# A minibinder against a bacterial copper-binding protein

The target was a copper-binding protein from Pseudomonadota, or possibly one domain of it.

Target sequence: MLLFAGAAFAQSHQATGVVKRIDAAKGVVSLKHEAIKSLNWPGMTMDFNVRDPKLIVGVKPDQQVKFEFVEDKGRYVITSIR

The starting design was a helical minibinder of 89 residues: SNNTVSSEETEKIMKKFKKEDPEAFKRLFREAKRVYRAQNDGGEVSDEQVRIFLQPIFRGVLKEMKEEGEKLTIKSAVRKIRKKLRELA

Backbone model:
């Protein structure tokens, strides 16, 4: 019971931003994102991890995207990007 | 055991760094402020916004150092953080 609830309770954050840089080999995407109220973050450019390379197929620099991410062990990991 | 670098752990390390070498921390904060202002078209930014901007950069560097088995020193952490700041500029 709680095993499924644990995954469902991970705090997900939603954001909008512009892709600045993609390093597919290291699984890093740099995003200039708008303010993220769920984290009290202002608009800024930050690096995000991409563990599933399929998420960034067709994603290009200067593209405006909507994305979701979670914090996982000190990293911000993209869970969706469109 | 869990080898994550939490937000709380990062905050404690930043406070310790500021206490141990306040001049190095002041220089790092000034550089972070300069980078963050540039991301806002040179507009005014608050120190709180700069601290929030700096925290995830700090956390990422600490995690990289831990994963690579690199000895955590203030000097080495600052060098890596400044490199990240230049990449984000």
């Amino acid at each position: 019971m709680l095993l499924f609830a644990g995954a469902a309770f991970a705090q997900s954050h939603q954001a909008t931003g512009v892709v600045k840089r993609i390093d597919a080999a290291k699984g890093v995407v740099s995003l200039k994102h708008e303010a993220i109220k769920s984290l009290n973050w202002p608009g800024m450019t930050m690096d995000f991890n991409v563990r599933d390379p399929k998420l960034i197929v067709g994603v290009k620099p200067d593209q405006q995207v909507k994305f979701e991410f979670v914090e996982d062990k000190g990293r911000y990991v993209i869970t969706s990007i469109r | 055991s869990n080898n994550t670098v939490s937000s709380e752990e990062t905050e404690k390390i930043m406070k310790k760094f500021k206490k141990e070498d306040p001049e190095a921390f002041k220089r790092l904060f000034r550089e972070a402020k300069r980078v963050y202002r540039a991301q806002n078209d040179g507009g005014e930014v608050s120190d709180e916004q700069v601290r929030i901007f700096l925290q995830p950069i700090f956390r990422g560097v600490l995690k990289e150092m831990k994963e690579e088995g690199e000895k955590l020193t203030i000097k080495s952490a600052v060098r890596k953080i400044r490199k990240k700041l230049r990449e984000l500029a």

The site on the target comprised a loop from Asn40 to Gly43, the following strand from Met44 to Asp47, Lys32 on another strand, and a stretch of strand and loop from Glu71 to Tyr76. All structures and changes in binding described here were computed, not measured.

The starting design could not be placed on the target with confidence. Each variant was made from the best design so far and compared with it.

## 1. T4V and R59Q

The variant carrying T4V and R59Q roughly matched the starting design in predicted binding. Val4, in a binder loop, lay against target Lys73. Gln59, in binder helix 3, hydrogen-bonded to target Glu71 and Tyr76 and touched Gly74. These contacts brought no clear advantage, and neither mutation was kept.

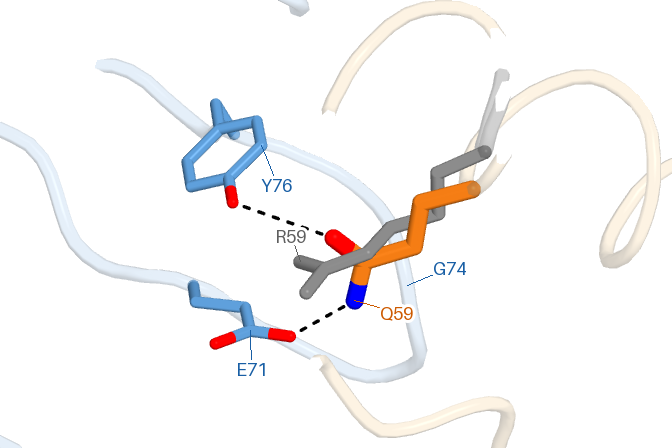
R59Q with target Glu71, Gly74 and Tyr76, showing the old side chain in gray, the new one in orange and target residues in blue. Throughout, dashed lines are the polar contacts of just the one model drawn; the description keeps to bonds found in a majority of the models.

## 2. R59Q and L88F

With R59Q and L88F introduced, the predicted affinity fell. The mutations removed a charge from helix 3 and enlarged a hydrophobic side chain in helix 4, but the complex was too uncertain to explain the loss. Both were dropped.

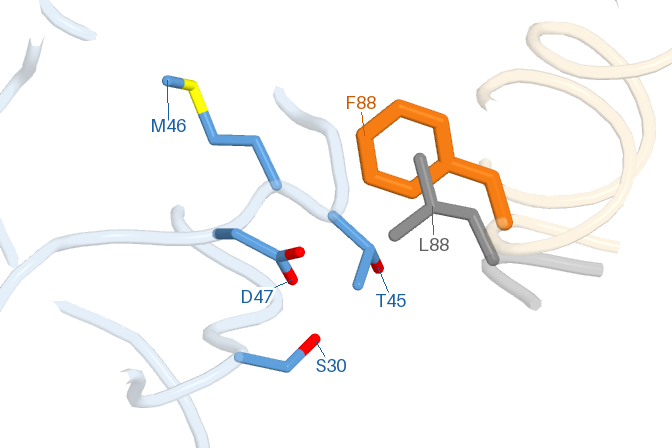
L88F with target Ser30, Thr45, Met46 and Asp47.

## 3. T4H

The computed outcome of T4H for engagement of the target was essentially no change. An imidazole in the binder's N-terminal loop left its placement unresolved, and Thr4 stayed.

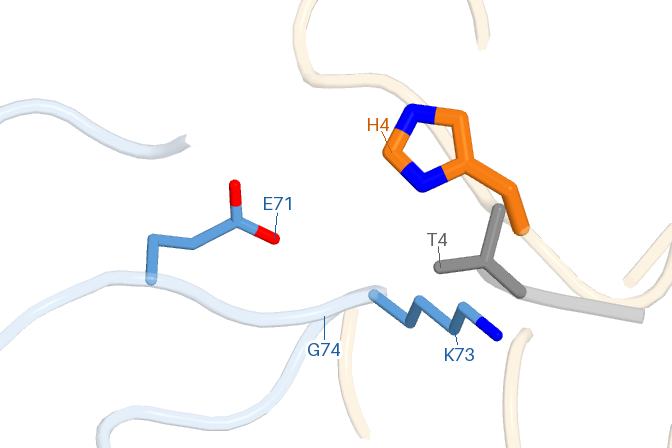
T4H with target Glu71, Lys73 and Gly74.

## 4. I52V

The I52V variant was predicted to bind about as well as the starting design. The shorter side chain in helix 3 rested on target Pro42, a reasonable nonpolar pairing that apparently added little. It was not retained.

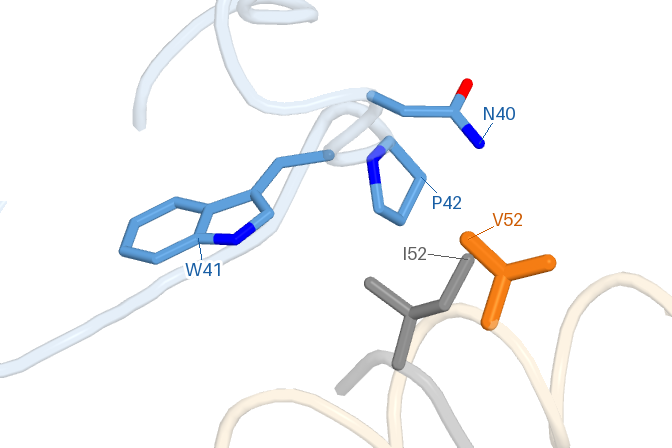
I52V with target Asn40, Trp41 and Pro42.

## 5. K84V

With K84V introduced, the modelled affinity held steady. A small hydrophobic group replaced a positive charge in helix 4, but neither version of the binder had a dependable position from which to read contacts. Lys84 stayed.

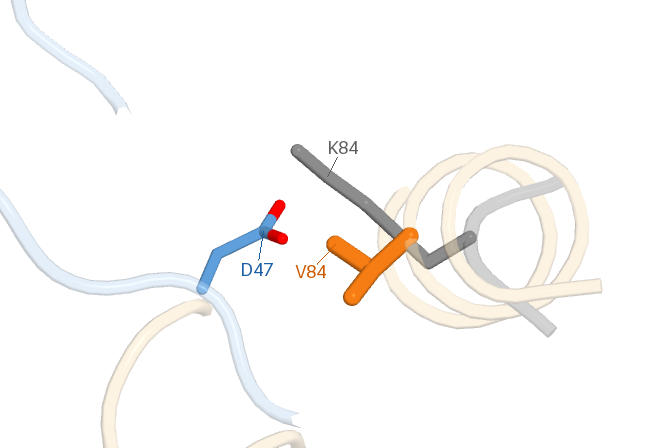
K84V with target Asp47.

## 6. T4D

T4D made no appreciable difference to predicted engagement. A negative charge in the binder's N-terminal loop did not settle how the proteins met, and the mutation was set aside.

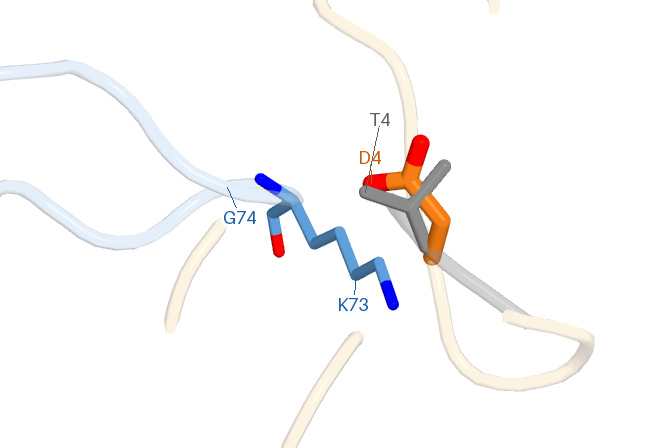
T4D with target Lys73 and Gly74.

## 7. Q39H and I52S

The variant combining Q39H and I52S underperformed the starting design in predicted binding. It exchanged an amide for an imidazole in helix 2 and a hydrophobic side chain for a small polar one in helix 3. No reliable contacts emerged to explain the decline, and both mutations were discarded.

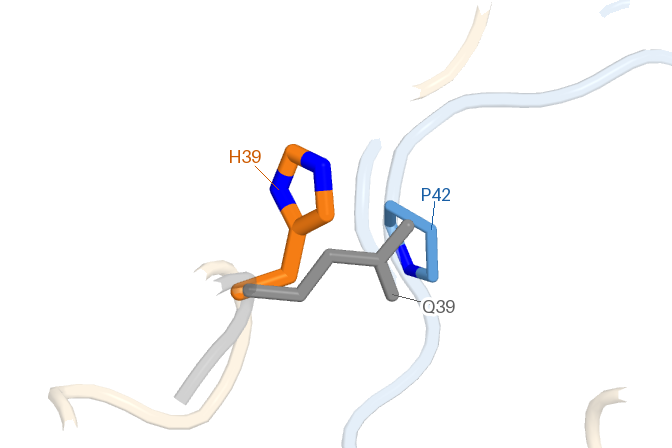
Q39H with target Pro42, the old binder superimposed on the new pose.

## 8. T4A

With T4A in place, the expected affinity stayed about level. Binder Ala4 touched target Lys73, as valine had, but was not kept. None of the replacements at this loop position had mattered much, suggesting that it was not what limited the starting design.

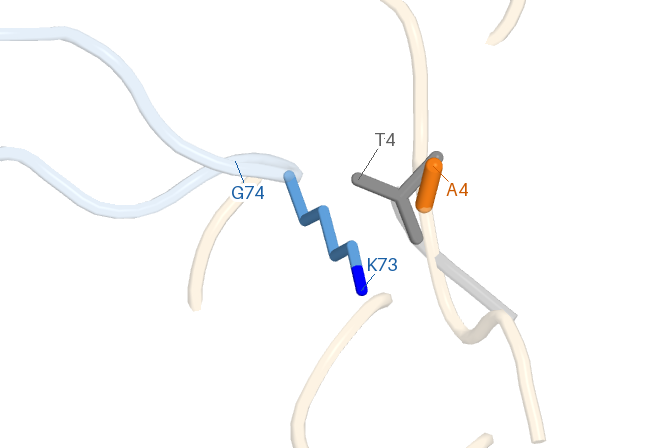
T4A with target Lys73 and Gly74.

## 9. Y36F

The outcome of Y36F was a large improvement in predicted engagement. The previously unplaced binder now took a defined position, with Phe36 of helix 2 against target Pro42 and Met44. The mutation removed only a hydroxyl, so a plausible inference was that this nonpolar patch suited the ring but poorly accommodated a polar extension at its tip. This variant became the best design so far.

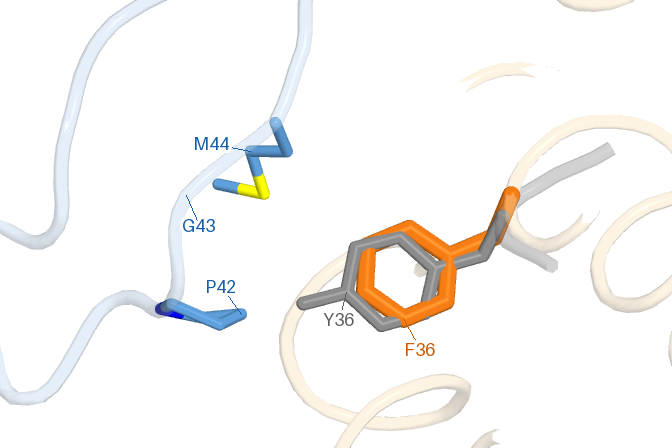
Y36F with target Pro42, Gly43 and Met44.

## 10. F36V and G60L

The variant with F36V and G60L fell far short of the best design so far in predicted binding. Binder Phe36 had covered target Pro42 and Met44, while Gly60 in helix 3 had just grazed target Gly74; now the whole placement became uncertain again. Valine may have been too short, or leucine may have crowded the target loop, but the effects could not be separated. Neither mutation was kept.

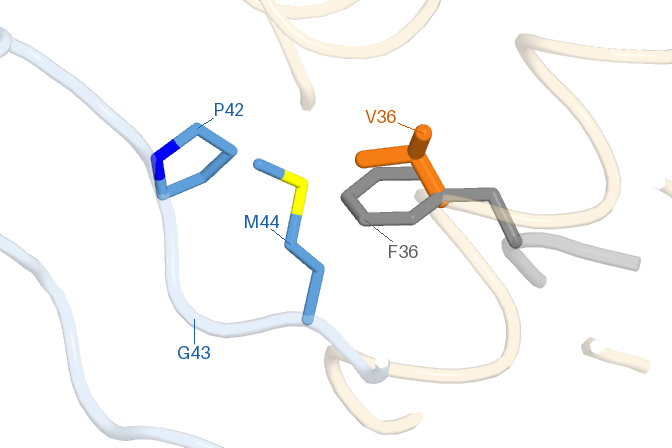
F36V with target Pro42, Gly43 and Met44.

## 11. P56I and E67D

With P56I and E67D introduced into helix 3, the predicted affinity rose sharply. Binder Pro56 had contacted target Trp41, Met46 and Tyr76, whereas Ile56 lay against Trp41, Met44 and Met46. Binder Asp67 preserved the glutamate's salt bridge to target Arg75. Elsewhere, binder Val5 gained a main-chain hydrogen bond with target Lys73 and binder Gln49 met target Pro42, while binder Phe53 and Ile57 left target Met46.

Isoleucine probably fitted the hydrophobic surface better, and removing proline may have steadied the helix, although neither mutation was tested alone. Both were carried forward with Y36F.

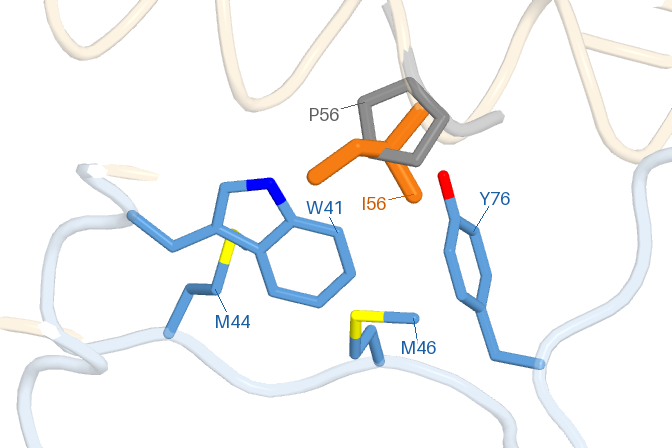
P56I with target Trp41, Met44, Met46 and Tyr76.

## 12. F53Y and K84R

The outcome of F53Y with K84R was a large loss of predicted engagement. Binder Tyr53 stayed against target Met44, as phenylalanine had, but binder Arg84 lost the lysine's salt bridge to target Asp47 and found no stable partner. The broken ion pair, a hydroxyl beside a nonpolar surface, or both could have been responsible. The pair was rejected.

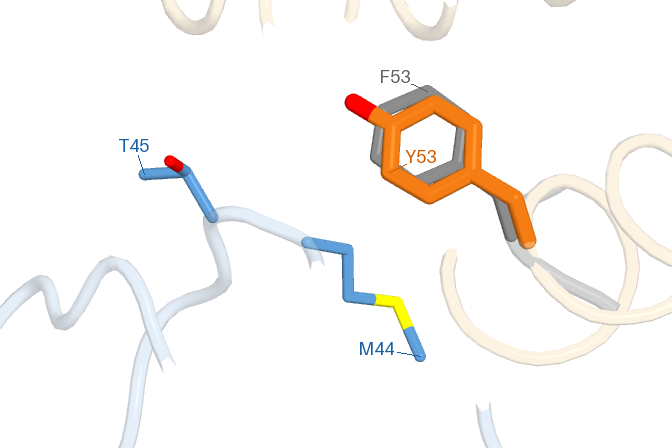
F53Y with target Met44 and Thr45.

## 13. K63D

The K63D variant was predicted to bind far less well than the best design so far. Lys63 in helix 3 had lain along target Lys73, Gly74 and Arg75, despite sharing the arginine's charge. Asp63 still touched the first two and hydrogen-bonded to the Gly74 backbone, but lost Arg75 and brought its negative charge near target Glu71.

Binder Val5, Ile52 and Arg59 also lost contacts with target Lys73, Trp41 and Glu71, respectively, while binder Phe53 and Ile57 returned to target Met46. Repulsion and shorter reach may together have shifted the interface. Lys63 was retained.

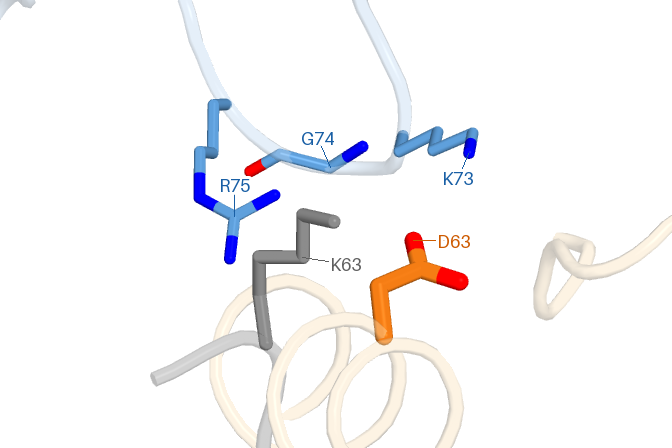
K63D with target Lys73, Gly74 and Arg75.

## 14. F36W

With F36W introduced, the computed affinity fell. Binder Trp36 hydrogen-bonded to the backbone of target Gly43 but gave up the packing against Pro42 and Met44. The larger indole apparently could not sit where the phenyl ring had, and Phe36 stayed.

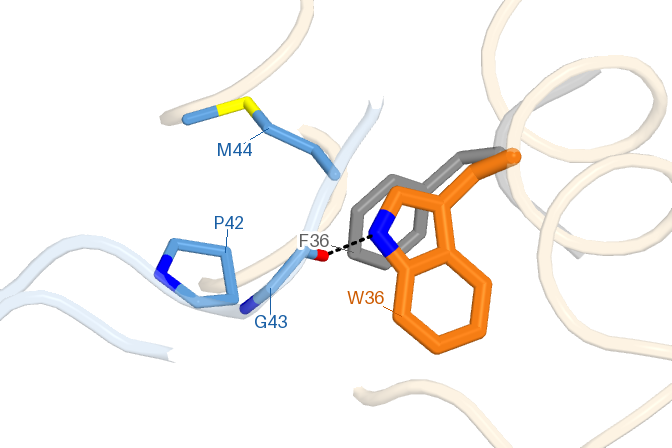
F36W with target Pro42, Gly43 and Met44.

## 15. Q49L

Q49L brought a loss in predicted engagement. Leucine in helix 3 touched target Pro42, as glutamine had, but binder Ile52 came away from target Trp41 and Pro42, and binder Phe53 and Ile57 again met target Met46. The branched side chain seemed to disturb its neighbours' packing, and it was not kept.

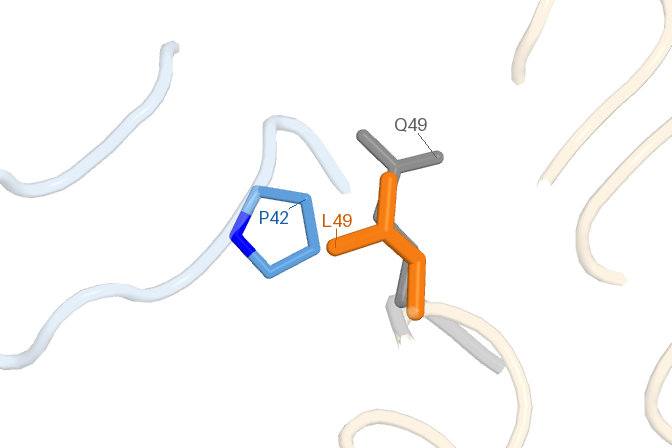
Q49L with target Pro42.

## 16. E64D

The E64D variant outperformed the best design so far in predicted binding. Glu64 in helix 3 had made only glancing contact with target Arg75, whereas Asp64 formed a salt bridge to it, alongside that of binder Asp67. The shorter side chain probably held the same charge in a better position, with less flexibility to lose. The mutation was carried forward.

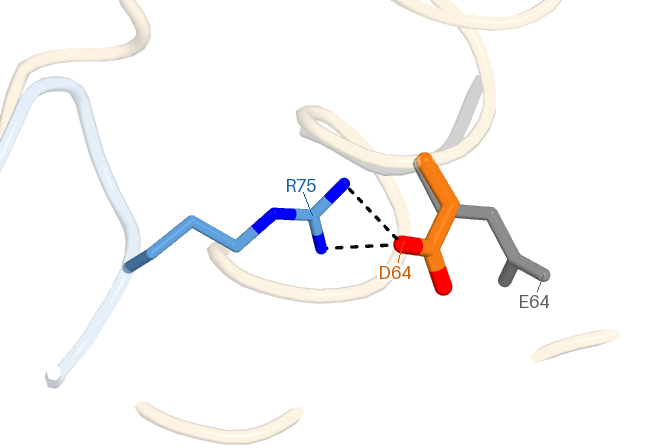
E64D with target Arg75.

## 17. R59Q

With R59Q introduced alone, the predicted affinity fell. Binder Arg59 had formed a salt bridge to target Glu71, hydrogen-bonded to Tyr76 and lain against Glu71 and Gly74. Gln59 hydrogen-bonded to Glu71, Tyr76 and the Gly74 backbone, but the ion pair was gone, as was the main-chain bond from binder Val5 to target Lys73. Neutral hydrogen bonds apparently did not make up the difference, and Arg59 stayed.

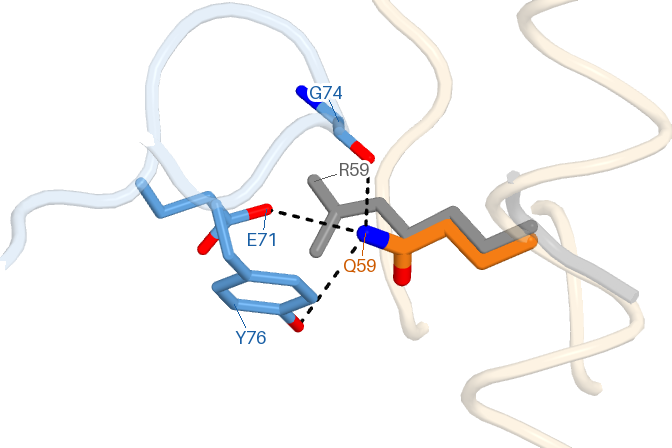
R59Q with target Glu71, Gly74 and Tyr76.

## What the target wanted from a binder

The best design overall was variant 16, carrying Y36F, P56I, E64D and E67D. It had a confidently modelled interface and was predicted to bind far better than the starting design.

Final sequence: SNNTVSSEETEKIMKKFKKEDPEAFKRLFREAKRVFRAQNDGGEVSDEQVRIFLQIIFRGVLKDMKDEGEKLTIKSAVRKIRKKLRELA

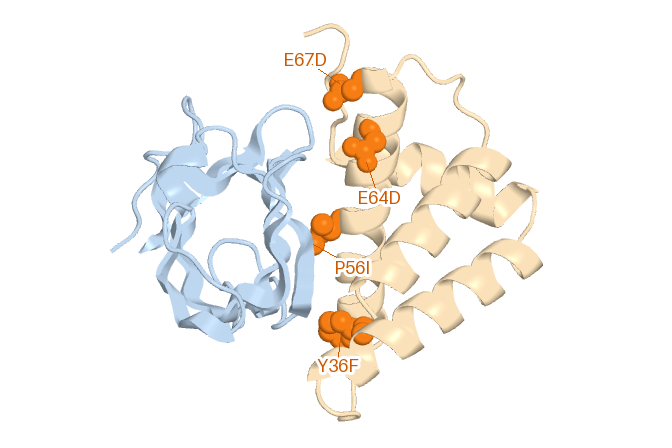
The final complex, with the target in pale blue, the binder in pale orange and side chains that differ from the start as orange spheres.

The predictions favored closely fitted nonpolar side chains over target Trp41, Pro42, Met44 and Met46. Phenylalanine at binder position 36 had the clearest support, surpassing both tyrosine and tryptophan. Binder Ile52, Phe53 and Ile56 completed this core, although the gain with Ile56 came jointly with E67D. At the binder's rim, glutamine was preferred to leucine at position 49, Gln39 hydrogen-bonded to target Lys32 and Thr45, and Leu88 rested on that threonine.

Around the core, the predictions favored complementary charges of suitable reach: binder Arg59 for target Glu71, binder Asp64 and Asp67 for target Arg75 and, less certainly, binder Lys84 for target Asp47. Binder position 63 did far better with a long lysine than with aspartate, while position 4 tolerated varied side chains in the starting design.

The changes to avoid, by these predictions, were a larger or more polar ring at binder position 36, leucine at 49, loss of the charge at 59 and a short acid at 63. F36V with G60L and F53Y with K84R were strongly disfavored as pairs. An added hydrogen bond or a more hydrophobic side chain did not help when it came at the cost of existing packing or a salt bridge.